Editing a minibinder for a Hyphomonadaceae recombinase

The target is a resolvase/invertase-type recombinase catalytic domain-containing protein from Hyphomonadaceae.

Target sequence: MKSVNFCGQSGREFKFDRISPDSNWAAQQGIALFVAHTGFGWRIIRIVELDGRTDNVQPIWAWRDAQRYGARAVFFAQCDRILDRKTSIADLRSGLDPVCDTQRASRVA

Starting binder sequence: NSKKLTKKEIDKVLAAQKKYLEEYKKQGGDKEDIAFIQNVINKFIAKLPDFEKNGVTRDQLIKFLQDLVKKLSQ

The two are predicted to dock like this:
């Protein structure tokens, strides 16, 4: 399992593990990055919160949508505390500027 | 987690999927995506008798949904 560090807006480095998209990743608690491979690295397509709840269907739909934008790999960082997850996600979104900025479809304009 | 979910807990999952679909429609979601999400919901409903008969854990239910979406995505 390969680990990669991603840097948030704050300058904090977050260690992510590459995991199989076929694993039970949606049941985990933490942060997922849906990414596309580039020639020299990874393009961040979407950042999602994973709370492990059965009634939170957003991550599964987000993965399907991210694949339309070229996502083929999942990176995961375990984070069991909800406040830490939300703080870290905000930092990562600002720092990584994902192609899709939310876990769900854009609001109607 | 080996603990079987209650019927109430399973019903909450179905309700969450229906709520997601309704919100997606209100946001002007694509017609093909709406049909796809509805199809996933219908397949989940069709599976409910099996869950009631055999039981299902939290991890199993989440994995079933992941696999269902993958299978139907072609």
């Amino acid at each position: 399992m390969k680990s990669v560090n991603f840097c948030g807006q704050s300058g904090r480095e977050f260690k992510f593990d590459r995991i199989s998209p076929d694993s039970n990743w949606a049941a985990q608690q933490g942060i997922a990055l849906f990414v596309a491979h580039t020639g020299f690295g990874w393009r961040i397509i979407r950042i999602v919160e994973l709370d492990g709840r059965t009634d939170n269907v957003q991550p599964i739909w987000a993965w399907r949508d991210a694949q339309r934008y070229g996502a083929r790999a999942v990176f995961f960082a375990q984070c069991d505390r909800i406040l830490d997850r939300k703080t870290s996600i905000a930092d990562l979104r600002s720092g990584l500027d994902p192609v899709c900025d939310t876990q769900r479809a854009s609001r109607v304009a | 987690n080996s603990k079987k979910l209650t019927k109430k807990e399973i019903d909450k999952v179905l309700a969450a999927q229906k709520k997601y679909l309704e919100e997606y429609k209100k946001q002007g979601g694509d017609k093909e995506d709406i049909a796809f999400i509805q199809n996933v919901i219908n397949k989940f409903i069709a599976k409910l008798p099996d869950f009631e008969k055999n039981g299902v854990t939290r991890d199993q239910l989440i994995k079933f949904l992941q696999d269902l979406v993958k299978k139907l995505s072609q």

Every structure and outcome here comes from computation, and none from measurement.

1. Is V69F likely to make the binder stickier toward the target? Binder Val69, on helix 3, rests against target Ile60, Trp61 and Arg64. Result: No, it is predicted to be less sticky, so the starting design remains the baseline. Phenylalanine keeps those partners, but binder Phe36 and Val40 lose target Trp61, suggesting that the ring displaces its neighbours.

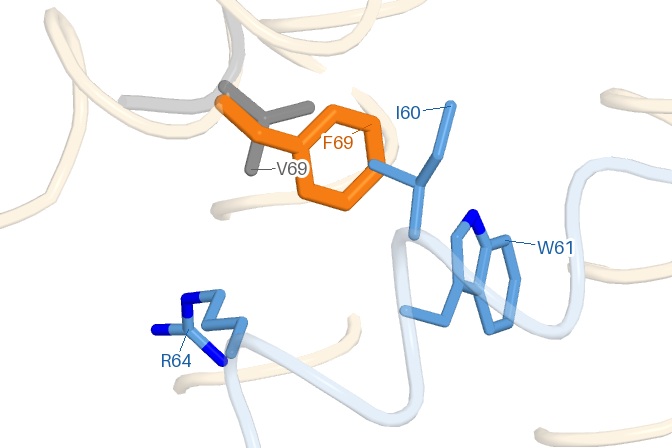
V69F is shown with the old side chain gray, the new one orange, and target Ile60, Trp61 and Arg64 blue. Here and below, any dashes link polar atoms that lie close in one sampled model; a bond that most other predictions lack is treated as absent in the text.

2. Which direction does binding move with F36L+D59E+Q66E? Binder Phe36 meets target Trp61 and Arg64, Asp59 grazes target Asn24 and Ala27, and Gln66 hydrogen-bonds to the target backbone at Ser23 and Ala26. Result: Sharply downward in the prediction. No reliable bound arrangement emerges, so contacts cannot identify the responsible edit.

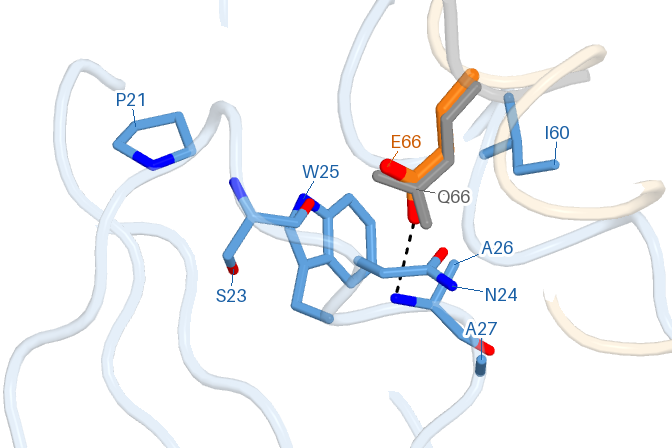
Q66E is shown with target Ser23, Ala26 and Ile60.

3. Does A16S+R58M+S73A sacrifice binding strength? Binder Ala16 touches target Asp55, Arg58 hydrogen-bonds to the target backbone at Ala27 and Gly52, and Ser73 brushes target Arg64. Result: Yes, much predicted strength is lost. The binder's placement becomes uncertain. Methionine cannot supply arginine's hydrogen bonds, a plausible cause, though the other edits may contribute.

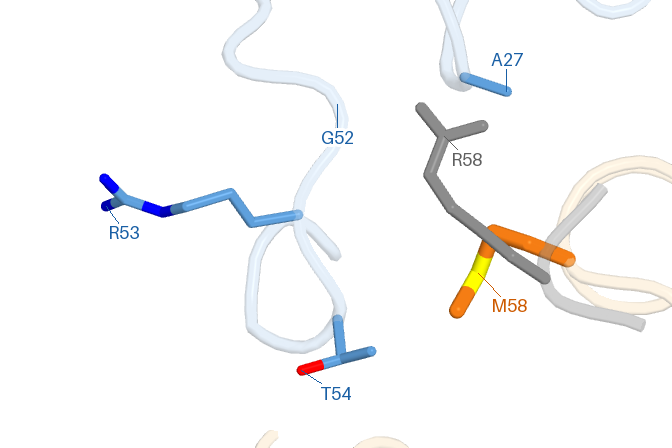
R58M is shown with target Ala27, Gly52 and Thr54.

4. What's the verdict on L65M? Binder Leu65, on helix 3, only just reaches target Ile60. Result: Favourable: predicted binding improves, and L65M enters the baseline. Methionine makes the same marginal contact, leaving the gain unexplained.

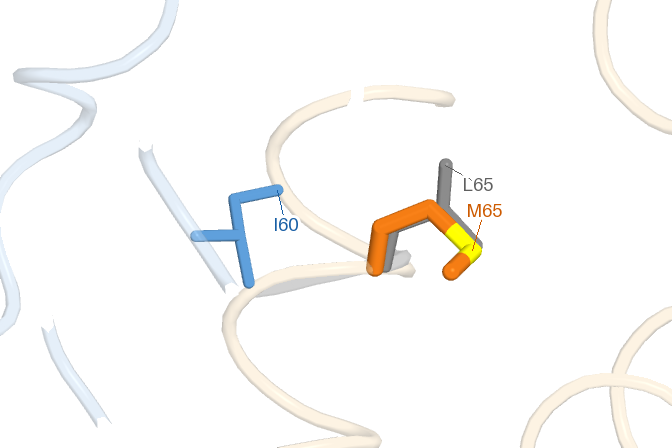
L65M is shown with target Ile60.

5. Is Q17R+I37A+V69F likely to make the binder stickier? Binder Gln17, on helix 1, grazes target Val57; Ile37, on helix 2, meets target Trp61; and Val69 touches target Ile60, Trp61 and Arg64. Result: Yes, far stickier by prediction, and all three edits carry forward. Arg17 hydrogen-bonds to target Asp55's backbone, while Ala37 and Phe69 both contact target Trp61. Shrinking residue 37 may make room for the ring that hurt earlier, though no variant isolates this and Met65 is also now present.

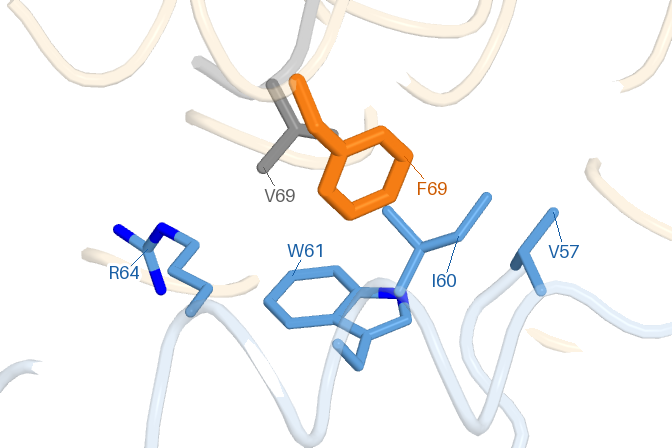
V69F is shown with target Val57, Ile60, Trp61 and Arg64.

6. Which direction does binding move with V13A? Binder Val13, on helix 1, lies against target Thr54. Result: Upward, as modelled, and V13A joins the baseline. Alanine keeps that contact, binder Lys12 gains a salt bridge to target Asp55, and Arg17's hydrogen bond shifts to target Thr54's backbone. The smaller side chain may let the helix settle more comfortably.

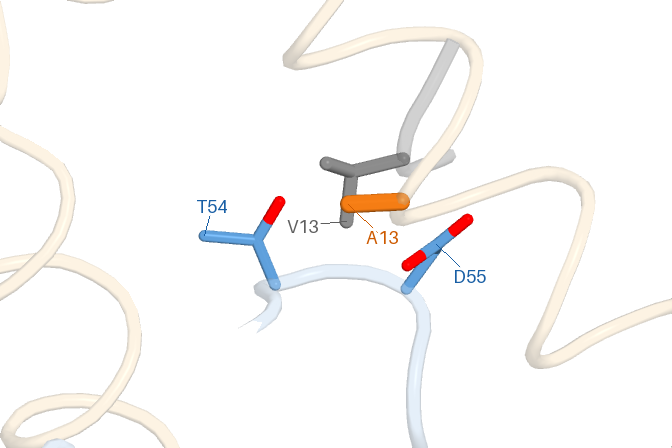
V13A is shown with target Thr54 and Asp55.

7. Does R17H+F69I+S73E sacrifice binding strength? Binder Arg17 contacts target Thr54 and Val57, Phe69 covers target Ile60, Trp61 and Arg64, and Ser73 hydrogen-bonds to that same Arg64. Result: No, predicted strength is about preserved, and the baseline stands. His17 hydrogen-bonds to target Trp61, Ile69 keeps the ring's partners, and Glu73 forms a salt bridge with target Arg64. Gains and losses may cancel.

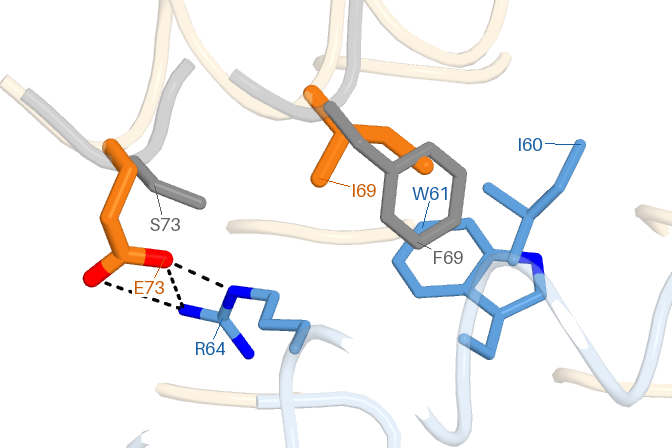
F69I+S73E is shown with target Ile60, Trp61 and Arg64.

8. What's the verdict on R17H alone? Binder Arg17 hydrogen-bonds to target Thr54's backbone and leans on target Val57. Result: Unfavourable, with weaker predicted binding. Histidine bonds to target Trp61 instead, and binder Ser73 loses its bond to target Arg64. This suggests that F69I, S73E or both compensate for histidine in variant 7.

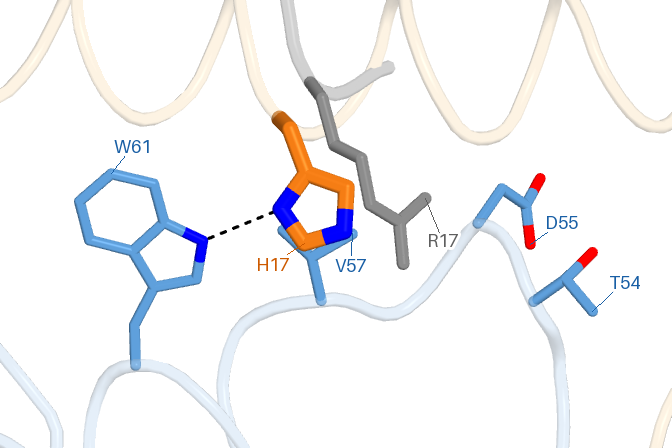
R17H is shown with target Thr54, Val57 and Trp61.

9. Is A16R likely to make the binder stickier? Binder Ala16, on helix 1, sits against target Asp55. Result: No, it is expected to be less sticky. Arginine forms a salt bridge with Asp55 but approaches target Arg53 and Arg107, while binder Lys12 and Ala13 lose packing. Repulsion and crowding probably outweigh the new attraction.

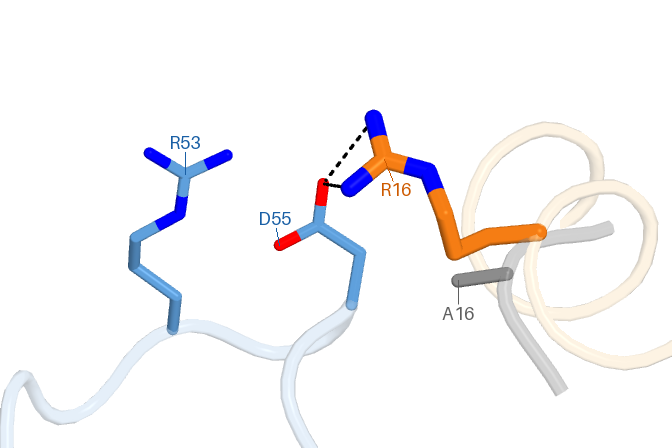
A16R is shown with target Arg53 and Asp55.

10. Which direction does binding move with L5H+Y20H+K63M? Binder Leu5 skims target Thr54, Tyr20 touches target Val57 and Ser106, and Lys63 hydrogen-bonds to target Asp22's backbone. Result: Predicted binding falls steeply. His5 bonds to target Thr54, but His20 shifts to target Val108, Met63 loses the backbone bond, and helix 1 sheds packing around target Thr54 and Asp55. Any of the edits could contribute.

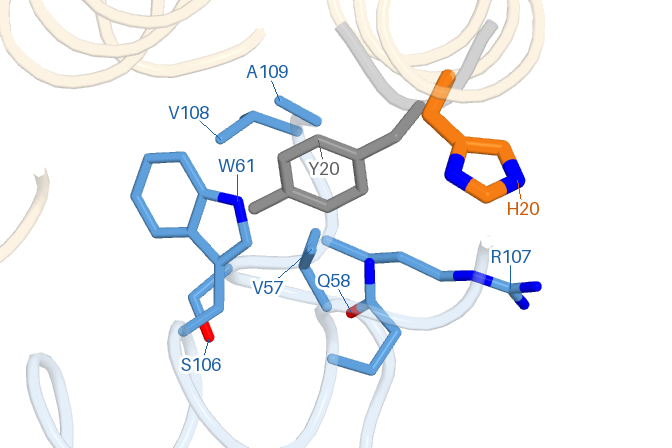
Y20H is shown with target Val57, Ser106 and Val108.

11. Does Y20R+Q60E+F69V sacrifice binding strength? Binder Tyr20 meets target Val57 and Ser106, Gln60 has no lasting target partner, and Phe69 covers target Ile60, Trp61 and Arg64. Result: Yes, the computed loss is large. Arg20 moves to target Val108, and Val69 misses target Trp61. Lost aromatic packing may matter, but its share cannot be separated.

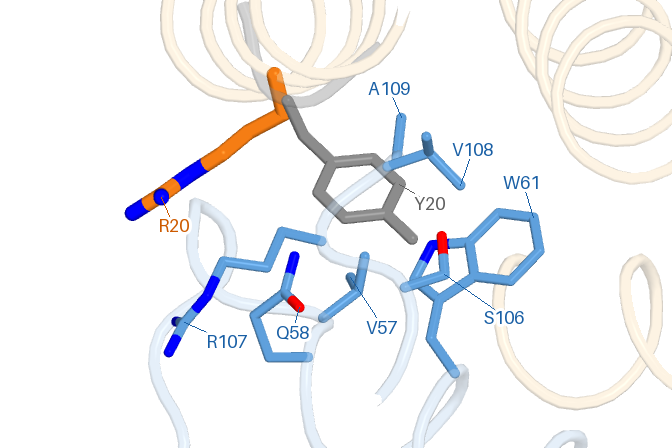
Y20R is shown with target Val57, Ser106 and Val108.

12. What's the verdict on Y20F? Binder Tyr20, on helix 1, rests on target Val57 and Ser106. Result: Neutral. Predicted binding is about unchanged, and the baseline keeps tyrosine. Phenylalanine contacts target Val57 and Trp61, so the hydroxyl appears dispensable.

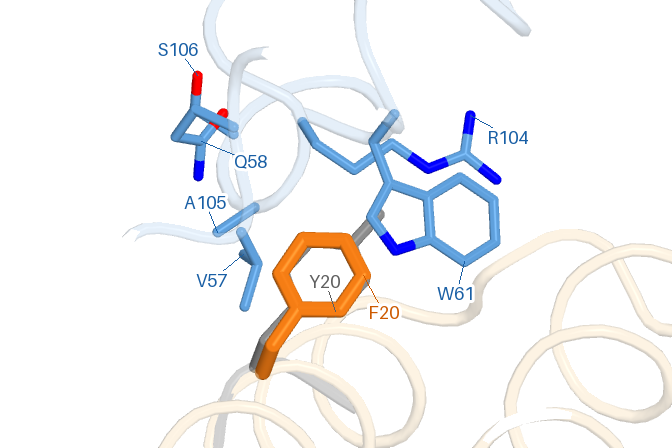
Y20F is shown with target Val57, Trp61 and Ser106.

13. Is R17Q likely to make the binder stickier? It restores the original glutamine where binder Arg17 contacts target Thr54 and Val57. Result: No, predicted stickiness is much the same, and Arg17 stays. Glutamine keeps target Val57 without the backbone hydrogen bond. Arginine thus seems unnecessary here, hinting that variant 5 owes more to I37A+V69F.

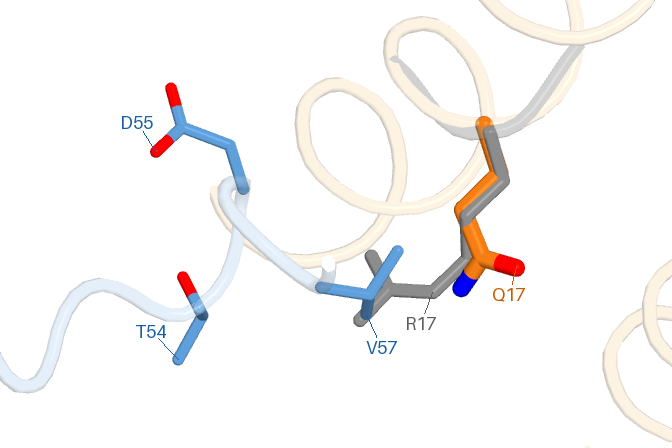
R17Q is shown with target Thr54, Asp55 and Val57.

14. Which direction does binding move with F69W? Binder Phe69 lies across target Ile60, Trp61 and Arg64. Result: Downward, by prediction. Tryptophan keeps these partners, but binder Phe36 loses target Trp61 and binder Ile62 loses target Gly52. As in variant 1, the side chain may exceed the room its neighbours allow.

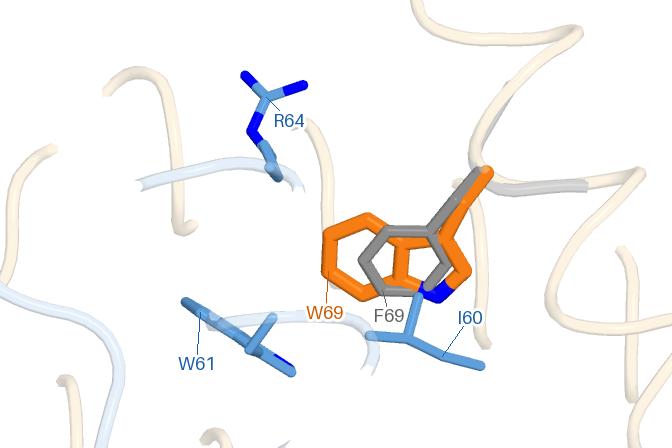
F69W is shown with target Ile60, Trp61 and Arg64.

15. Does Y20Q sacrifice binding strength? Binder Tyr20 sets its ring against target Val57 and Ser106. Result: No, modelled strength roughly holds, and the baseline stays. Glutamine reaches target Ala109, while binder Lys12 loses its salt bridge to target Asp55. Neither the ring nor that bridge appears essential.

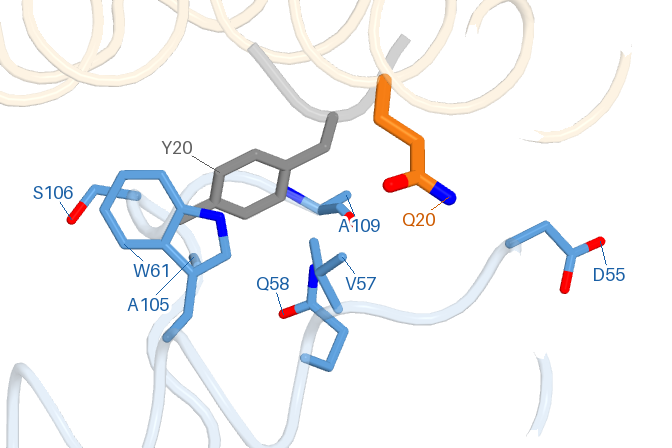
Y20Q is shown with target Asp55, Val57, Ser106 and Ala109.

16. What's the verdict on L5R? Binder Leu5, in a loop, makes only glancing contact with target Thr54. Result: Very unfavourable, with far weaker predicted binding. No dependable placement emerges, so contacts do not explain the loss. Leucine may support the binder's own fold, or added positive charge may be unwelcome near target Arg53.

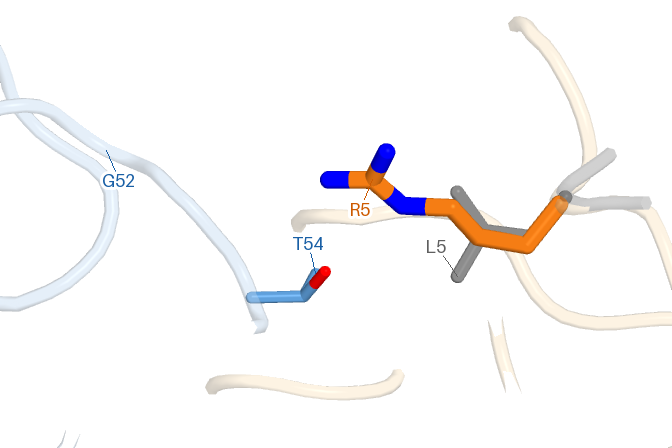
L5R is laid onto the baseline's pose, beside target Gly52 and Thr54.

17. Is A16K likely to make the binder stickier? Binder Ala16 touches target Asp55. Result: No, the prediction is about unchanged, and alanine stays. Lysine forms a salt bridge with Asp55 but nears target Arg53 and disturbs neighbouring packing. Unlike arginine, it avoids target Arg107, which may explain why it breaks even.

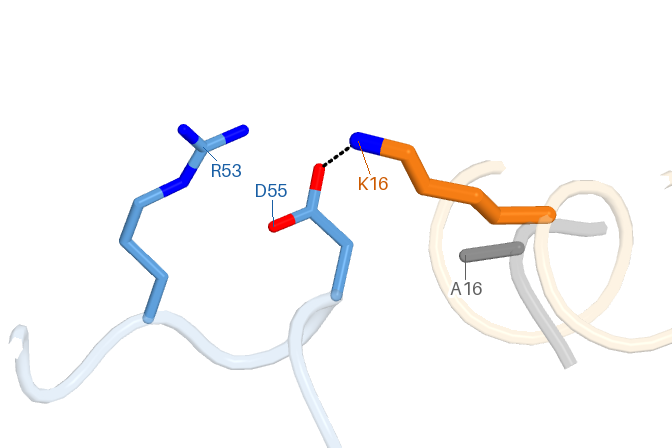
A16K is shown with target Arg53 and Asp55.

18. Which direction does binding move with Q66M? Binder Gln66, on helix 3, hydrogen-bonds to the target backbone at Ser23 and Ala26 and touches target Ile60. Result: Nowhere much; predicted binding stays flat, and Gln66 remains. Methionine nestles against target Asn24, Trp25, Ala26 and Ile60, and binder Asp59 gains a backbone hydrogen bond with that Asn24. Together these may replace the lost bonds.

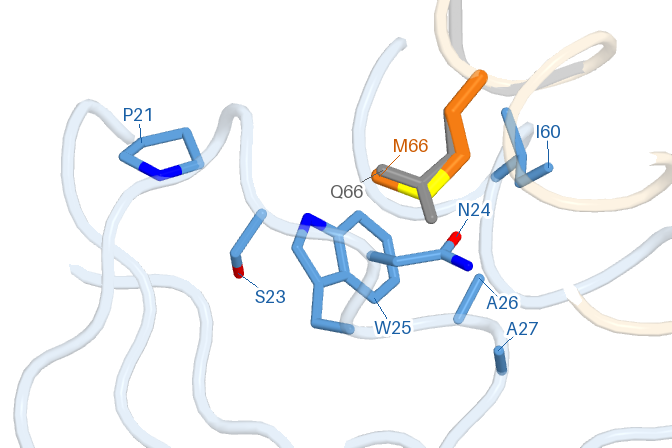
Q66M is shown with target Ser23, Asn24, Trp25, Ala26 and Ile60.

19. Does Y20I+Y24D+L61H sacrifice binding strength? Binder Tyr20 meets target Val57 and Ser106, Tyr24 has no consistent target contact, and Leu61 touches target Thr54. Result: Yes, predicted strength is sacrificed. Ile20 merely brushes target Gln58, His61 keeps target Thr54, and binder Lys12 and Ala16 lose target Asp55. Helix 1 may shift, though no single edit can be blamed.

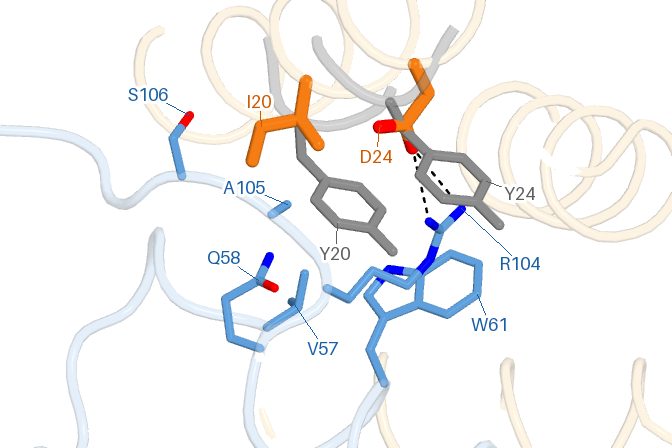
Y20I+Y24D is shown with target Val57, Gln58 and Ser106.

The best design is variant 6, which carries V13A+Q17R+I37A+L65M+V69F. Its interface is confidently modelled, and its predicted binding is far better than the starting design's.

Final sequence: NSKKLTKKEIDKALAARKKYLEEYKKQGGDKEDIAFAQNVINKFIAKLPDFEKNGVTRDQLIKFMQDLFKKLSQ

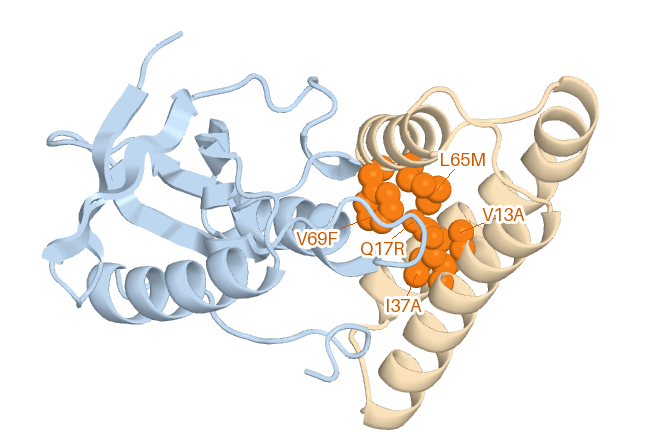
The final complex is shown with the target pale blue, the binder pale orange, and side chains that differ from the start as orange spheres.

So what does this target want from a binder? The predictions favour well-fitted hydrophobic packing over target Ile60 and Trp61, supplied by binder Phe69 alongside Phe36 and a small Ala37, with methionine preferred to leucine at 65. Near target Thr54 and Asp55, they favour alanine over valine at binder position 13 and give no reason to enlarge Ala16.

The modelled interface also rests on binder Ile62 against target Ala26 and Ala27, on Arg58, Lys63 and Gln66 bonding to the target backbone, and on salt bridges from Asp33 to target Arg64 and Arg68 and from Lys70 to target Asp22. Of these binder residues only Gln66 is edited alone, and methionine serves about as well. Glutamine is likewise tolerated at binder position 17, as is phenylalanine or glutamine at 20.

The predictions disfavour arginine at binder positions 5 and 16, histidine alone at 17, and more bulk at 69 than its neighbours can accommodate. A new salt bridge seems to offer little when it also brings like charges together and disturbs existing packing.